# Reading the Surface of Ribonuclease VapC with a Minibinder

An arginine sits on a loop of the target, offering a binder both a positive charge and a long side chain to lean against. It belongs to ribonuclease VapC from candidate division MSBL1, at an otherwise mostly helical site that mixes charged and nonpolar residues.

The target sequence: MVLVDTTFIIDVMKRVPEAIDKAEELERSSEETRIPTPVIFELCEGIERSDHPIEKWEKVMRVLASFLEAPLNSKHAREAGRKSGRLIREGKALDPINVLIGGMATAEGEFLVTRDGDFERIPGVKVEGY

The starting design, a 76-residue minibinder: MTPEEVYELIDEAERVIRQAEREVDTRRARELIEDAREDLRVLRRAAERGEILQVHEVLAEFVRLDRAYLRELIAQ

Co-folded model of the target and the binder:
Amino acid sequence: MVLVDTTFIIDVMKRVPEAIDKAEELERSSEETRIPTPVIFELCEGIERSDHPIEKWEKVMRVLASFLEAPLNSKHAREAGRKSGRLIREGKALDPINVLIGGMATAEGEFLVTRDGDFERIPGVKVEGY
Amino acid sequence: MTPEEVYELIDEAERVIRQAEREVDTRRARELIEDAREDLRVLRRAAERGEILQVHEVLAEFVRLDRAYLRELIAQ
């Protein structure tokens, strides 16, 4: 199983060649791909803040319907909280949503498919680029 | 979808796109056309390979939505 973040989903929606190639690769490998529910939060927030035409909502709903979800739970929150506290103590605070996603990835021992380099700054996160 | 169904979608979408280019000159129409053409490029490659994956089915749905939106703009 792999988790995907917001940057991957957006890059697929924008038809970024590398993201399309990665999506094809994951399907060919039969790798189970899941979208963390904090990613769903970010996608919905971004569309609502934009010129949010109905077309964007309809398209994102098709993407979300085509993938399995990974719900954020207490185990993930505890792992993310520990990582966030460590980062803050070290003067390296990151966006809390990214730390929640990273906490989910480390708590489940899964790779995170992302273009965002900030995930490499979260202790223990395994990143799969594209 | 089969490759034949993808080729049919491509032909239908291209007809609507060409009509929209002739009849509608708005930023919205140009954005829809640009997006649809990129999706069609990916879909054509997949059909040529004979391998239609779920990501391609998602893009096909995007094309169907864009085609419907372009038809609405043409009708205005």

All structures and binding outcomes here are computed, not measured. Each variant makes one change to the best design so far, called the parent, and is compared with it.

## 1. Val55 to Tyr

Q: Val55, on binder helix 3, rests against target Ala23 and makes a backbone hydrogen bond to Glu27. What does tyrosine do here?

A: Predicted affinity decreases sharply. Tyr55 keeps the hydrogen bond and reaches target Val12 and Ile20, while binder Arg49 and His56 lose contacts with target Glu24. The hydroxyl may suit this nonpolar patch poorly.

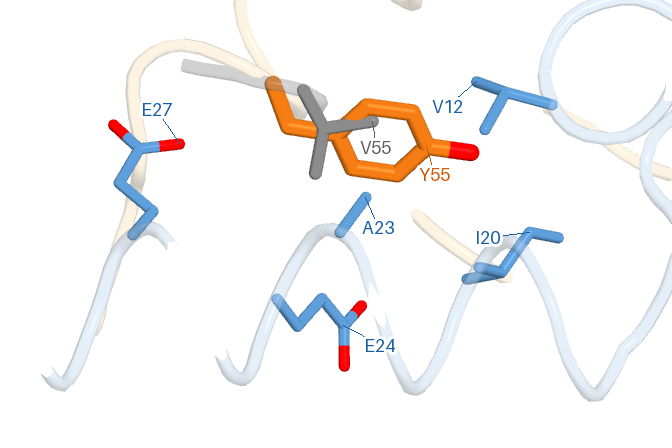
Val55 to Tyr, with the old side chain gray, the new one orange, and target residues including Val12, Ile20 and Ala23 blue. Here and below, any dashes link polar atoms that lie close in one sampled model; the discussion ignores those that don't recur across predictions.

## 2. Phe62 to Tyr

Q: Phe62, also on helix 3, nestles against target Met13, Lys59 and Val63. What if its ring gains a hydroxyl?

A: The variant is far less likely to bind, by the model, and has no reliable placement. Burying a polar group here is probably costly.

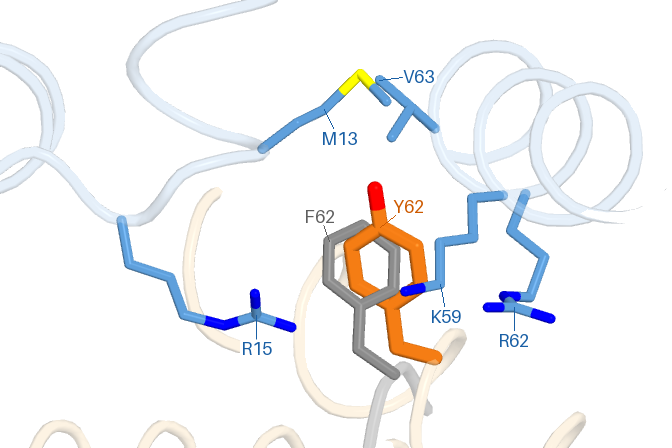
Phe62 to Tyr, with target Met13, Lys59 and Val63.

## 3. Glu61 to Tyr

Q: Neighbouring Glu61 lies along target Arg62 and forms a salt bridge with it. How does tyrosine compare?

A: Computed binding goes down steeply. No clear binding arrangement emerges, suggesting that a neutral ring cannot replace the charge pair.

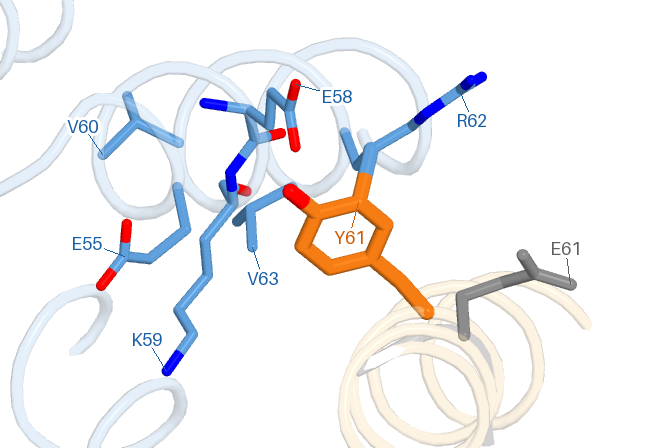
Glu61 to Tyr, with target Glu58, Lys59 and Arg62.

## 4. His56 to Ala

Q: His56, early in helix 3, touches target Glu24 and hydrogen-bonds to it. What follows from trimming it to alanine?

A: The modelled interaction gets weaker. Ala56 makes no steady contact, and binder Val55 loses its bond to target Glu27. A new salt bridge from binder Asp35 to target Lys59 apparently cannot make up for the missing hydrogen bonds.

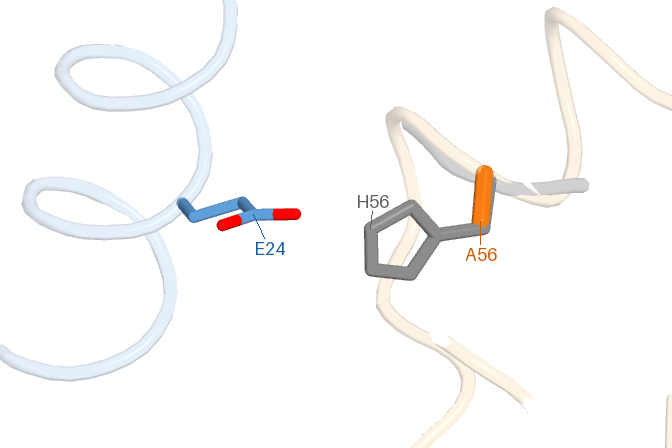
His56 to Ala, with target Glu24.

## 5. Glu61 to Lys

Q: What happens when Glu61, the partner of target Arg62, becomes a positively charged lysine?

A: The change is predicted to diminish binding greatly. The binder's position becomes uncertain, plausibly because attraction to the arginine has turned into repulsion.

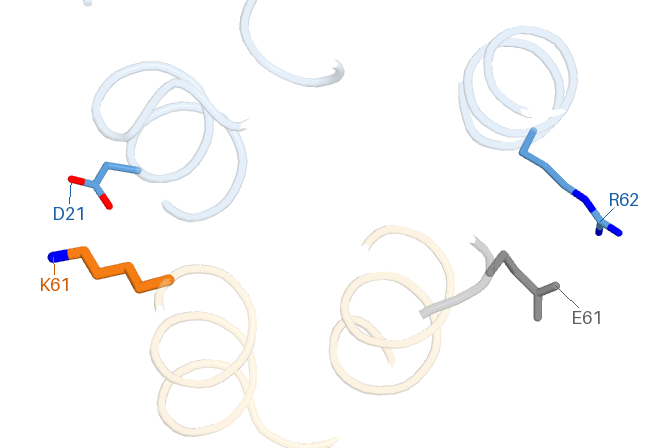
Glu61 to Lys, overlaid on the parent's pose, with target Asp21 and Arg62.

## 6. Gln54 to Ile

Q: At the start of helix 3, Gln54 contacts target Ser66 and makes a backbone hydrogen bond to Glu27. How does isoleucine fare?

A: Predicted affinity is about the same, so the parent stays. Ile54 keeps the backbone bond and leans on target Glu27, while binder Val55 loses its own bond there. Gain and loss may cancel.

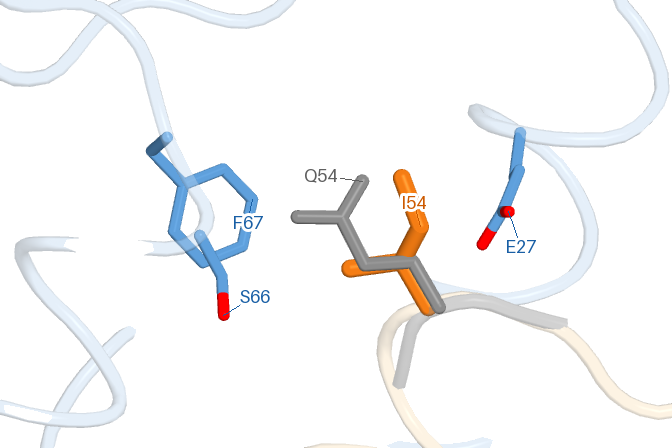
Gln54 to Ile, with target Glu27, Ser66 and Phe67.

## 7. Arg49 to Tyr

Q: Arg49, on binder helix 2, pairs with target Glu24 but sits near the like-charged target Arg28. What does tyrosine bring?

A: Computed binding holds roughly level, and the change is not kept. Tyr49 only grazes target Arg28. Removing an attraction and a repulsion together may be an even trade.

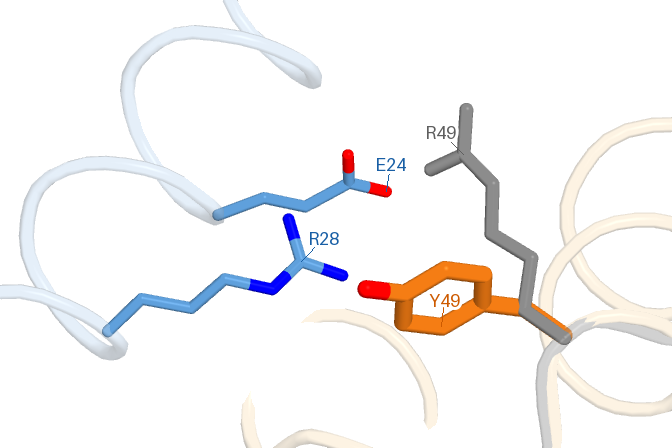
Arg49 to Tyr, with target Glu24 and Arg28.

## 8. Glu51 to Asp

Q: From the loop between binder helices 2 and 3, Glu51 forms a salt bridge with target Arg28. What if it becomes aspartate?

A: The modelled interaction gets much weaker, with no dependable docking position. Aspartate has the same charge but is one carbon shorter, so reach probably matters.

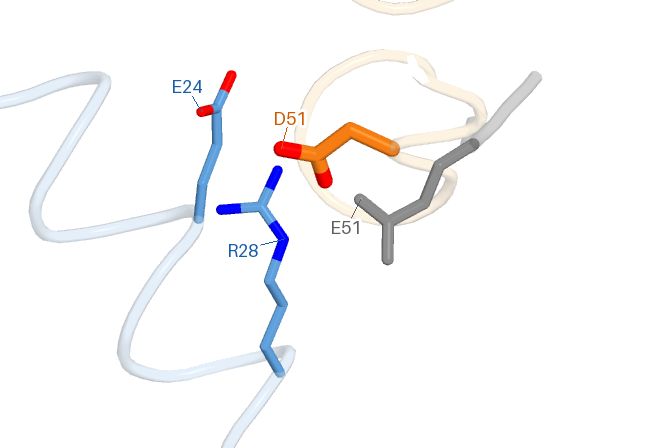
Glu51 to Asp, overlaid on the parent's pose, with target Glu24 and Arg28.

## 9. Phe62 to Leu

Q: How does leucine do in place of Phe62, among target Met13, Lys59 and Val63?

A: Predicted affinity decreases. Of those partners, Leu62 keeps only Lys59, although binder Val58 now meets target Val63. Leucine is nonpolar too, but seems too small to fill the ring's space.

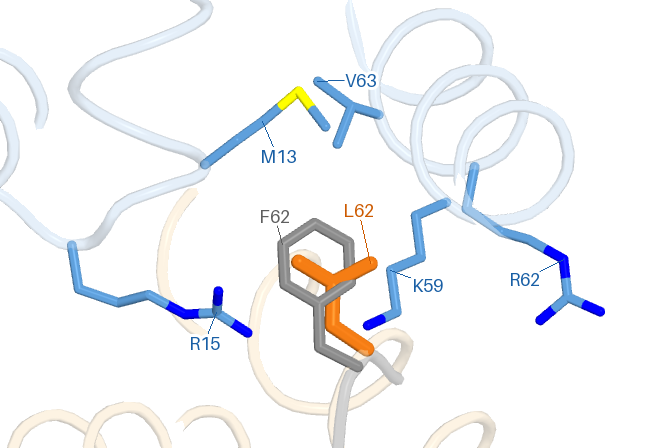
Phe62 to Leu, with target Met13, Lys59 and Val63.

## 10. Phe62 to Glu

Q: Phe62 touches the positive target Lys59 as well as nonpolar Met13 and Val63. What about glutamate here?

A: Computed binding goes down a long way. Glu62 pairs with target Arg62 but gives up the ring's contacts, and other losses include the bridge from binder Asp66 to target Lys59. Nonpolar packing appears to be worth more here than a charge pair.

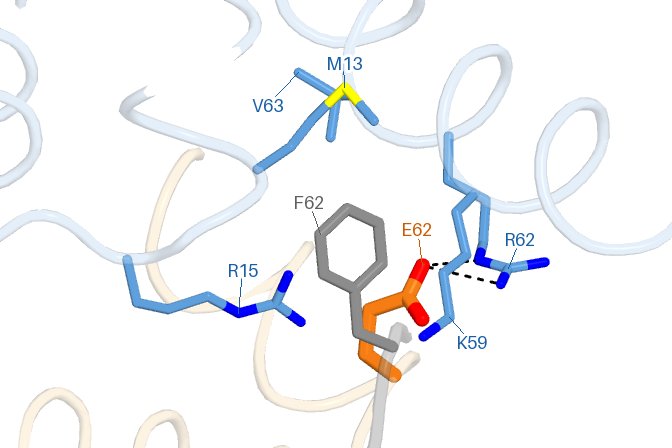
Phe62 to Glu, with target Met13, Lys59, Arg62 and Val63.

## 11. Glu38 to Asp

Q: Glu38, on helix 2, lies against Arg15, the target's loop arginine. What does shortening it to aspartate do?

A: By the model, this variant is much less likely to bind. The binder shifts, putting Asp38 against the like-charged target Asp51 and losing contacts with target Glu27 and Glu55. Glutamate's extra length may help hold the original arrangement.

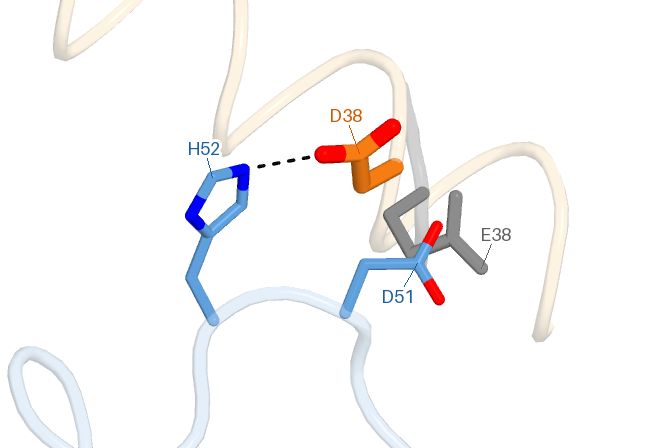
Glu38 to Asp, with the parent laid onto the new pose beside target Asp51 and His52.

## 12. Leu65 to Asn

Q: Leu65, on helix 3, sits against target Glu58 and Lys59. How does polar asparagine compare?

A: The swap is predicted to diminish binding. Asn65 merely brushes target Glu58 and Arg62. Long charged side chains have hydrocarbon stems, which leucine probably covers better.

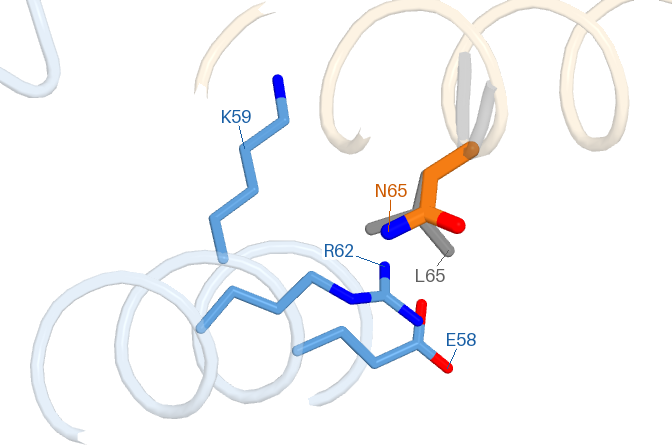
Leu65 to Asn, with target Glu58, Lys59 and Arg62.

## 13. Val55 to Phe

Q: Back at Val55, next to target Ala23 and Glu27, what does phenylalanine do?

A: The modelled interaction is essentially unchanged, and valine stays. Phe55 adds contacts with target Val12, Ile20 and Glu24, perhaps offset by losses elsewhere, including some packing against target Arg15 and Ser66. Since this ring is tolerated, tyrosine's trouble likely lies in its hydroxyl.

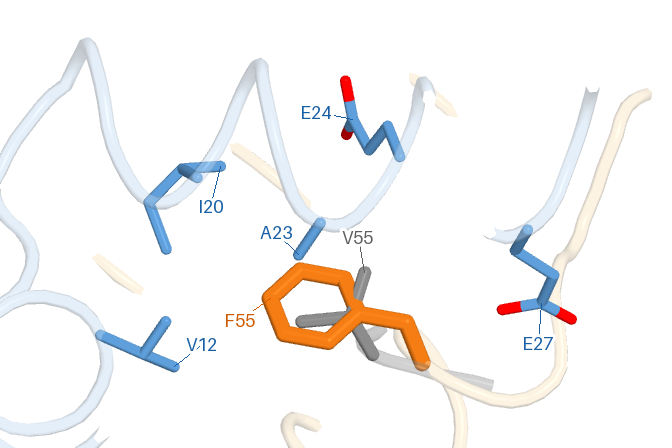
Val55 to Phe, with target Val12, Ile20, Ala23 and Glu24.

## 14. Glu61 to Pro

Q: What if proline replaces Glu61 opposite target Arg62?

A: Predicted affinity decreases greatly, and the binder cannot be placed with confidence. Proline may distort helix 3, but tyrosine and lysine fare similarly, so the lost salt bridge is the simplest shared explanation.

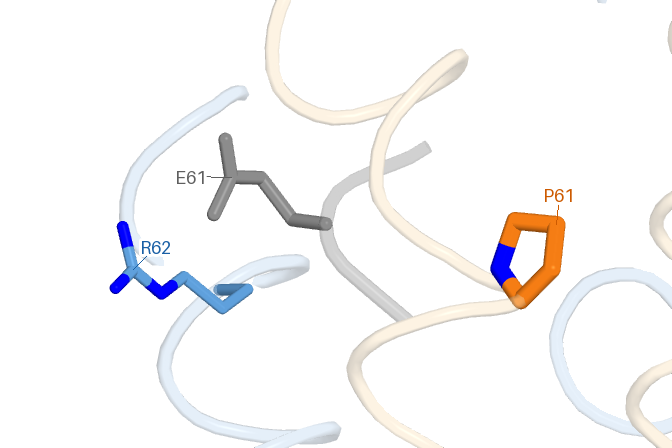
Glu61 to Pro, overlaid on the parent's pose, with target Arg62.

## 15. Ala68 to Arg

Q: Ala68, late in helix 3, has no consistent contact with the target. What happens with arginine?

A: Computed binding goes up, and this variant becomes the parent. Arg68 forms a salt bridge with target Glu58, presumably spanning a gap that alanine cannot.

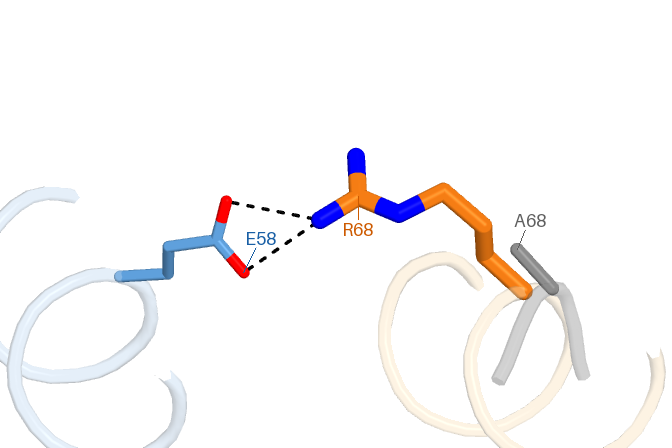
Ala68 to Arg, with target Glu58.

## 16. Val42 to Gly

Q: In the new parent, Val42 on helix 2 just skims target Ile20. What does a change to glycine do?

A: The modelled interaction gets weaker. Gly42 has no steady contact, and binder Val55 loses its bond to target Glu27. So light a contact hardly explains the result; glycine's flexibility may loosen the helix.

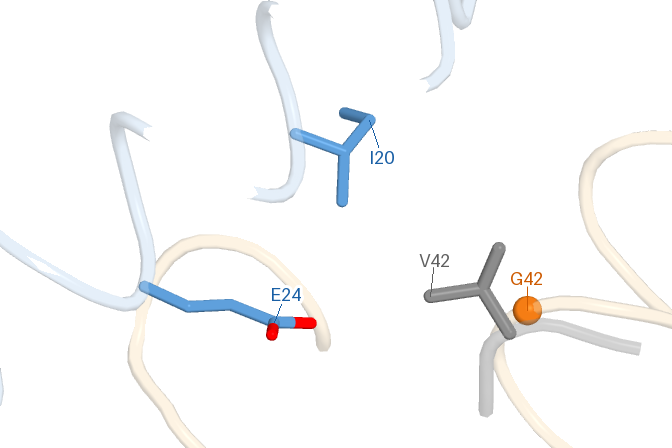
Val42 to Gly, with target Ile20 and Glu24.

## 17. Leu59 to Phe

Q: Leu59, on helix 3, also scarcely reaches target Ile20. How does phenylalanine fare?

A: It is predicted to boost binding, and joins Arg68 in the parent. Phe59 settles against target Val12, Arg15 and Ile20, probably filling space that leucine leaves open. Nearby packing rearranges, and binder Glu38 and Asp39 gain salt bridges to target Arg15 and Lys59, respectively.

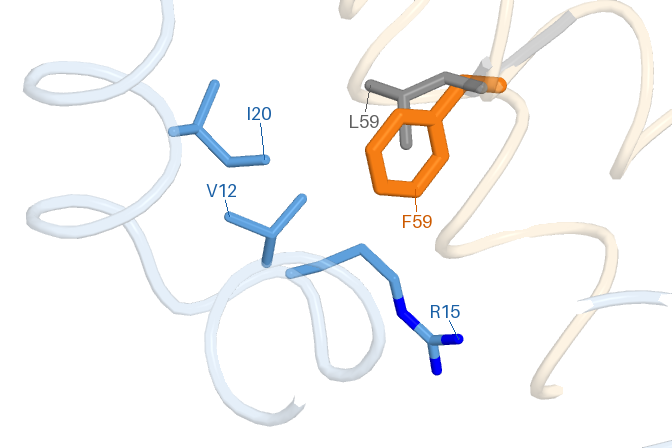
Leu59 to Phe, with target Val12, Arg15 and Ile20.

## 18. Asp39 to Ser

Q: Asp39, on helix 2, now pairs with target Arg15 and Lys59. What if it becomes serine?

A: The model makes this variant far less likely to bind and finds no convincing arrangement for it. A neutral hydroxyl probably cannot stand in for an acid between these positive charges.

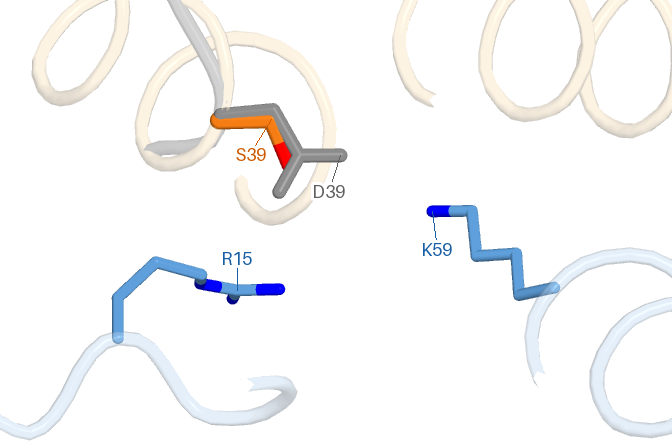
Asp39 to Ser, overlaid on the parent's pose, with target Arg15 and Lys59.

## What this target wants

The best design carries Ala68 to Arg and Leu59 to Phe, and its predicted affinity is far above that of the start.

Its sequence: MTPEEVYELIDEAERVIRQAEREVDTRRARELIEDAREDLRVLRRAAERGEILQVHEVFAEFVRLDRRYLRELIAQ

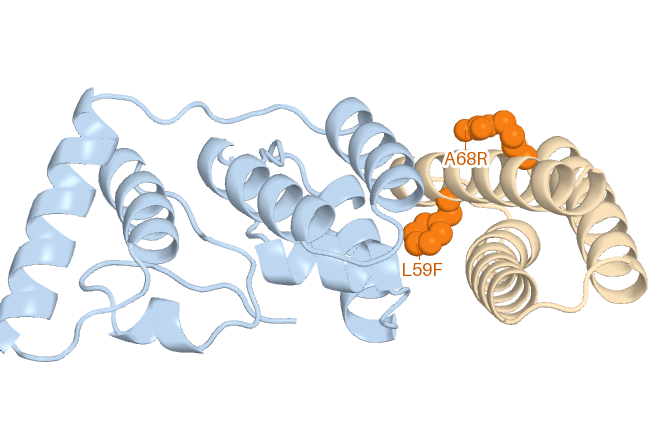
The final complex, with the target pale blue, the binder pale orange, and the changed side chains, Phe59 and Arg68, as orange spheres.

The predictions favor a nonpolar core on binder helix 3: Phe59 against target Val12, Arg15 and Ile20, Phe62 against Met13, Lys59 and Val63, and Leu65 across the target's charged side chains. Binder position 55 accepts valine or phenylalanine.

Around that core, they favor complementary polar partners. On the binder, Glu38 and Asp39 meet target Arg15, Glu51 meets target Arg28, Glu61 meets target Arg62, Arg68 meets target Glu58, and His56 hydrogen-bonds to target Glu24. Binder positions 49 and 54 each tolerate the one alternative tried.

For predicted binding, avoid tyrosine at binder positions 55 and 62, smaller or polar replacements at 62 and 65, and stripping back the side chains at 42 and 56. Keep the acids at 39 and 61, and keep glutamate's full length at 38 and 51, where matching the charge alone is not enough.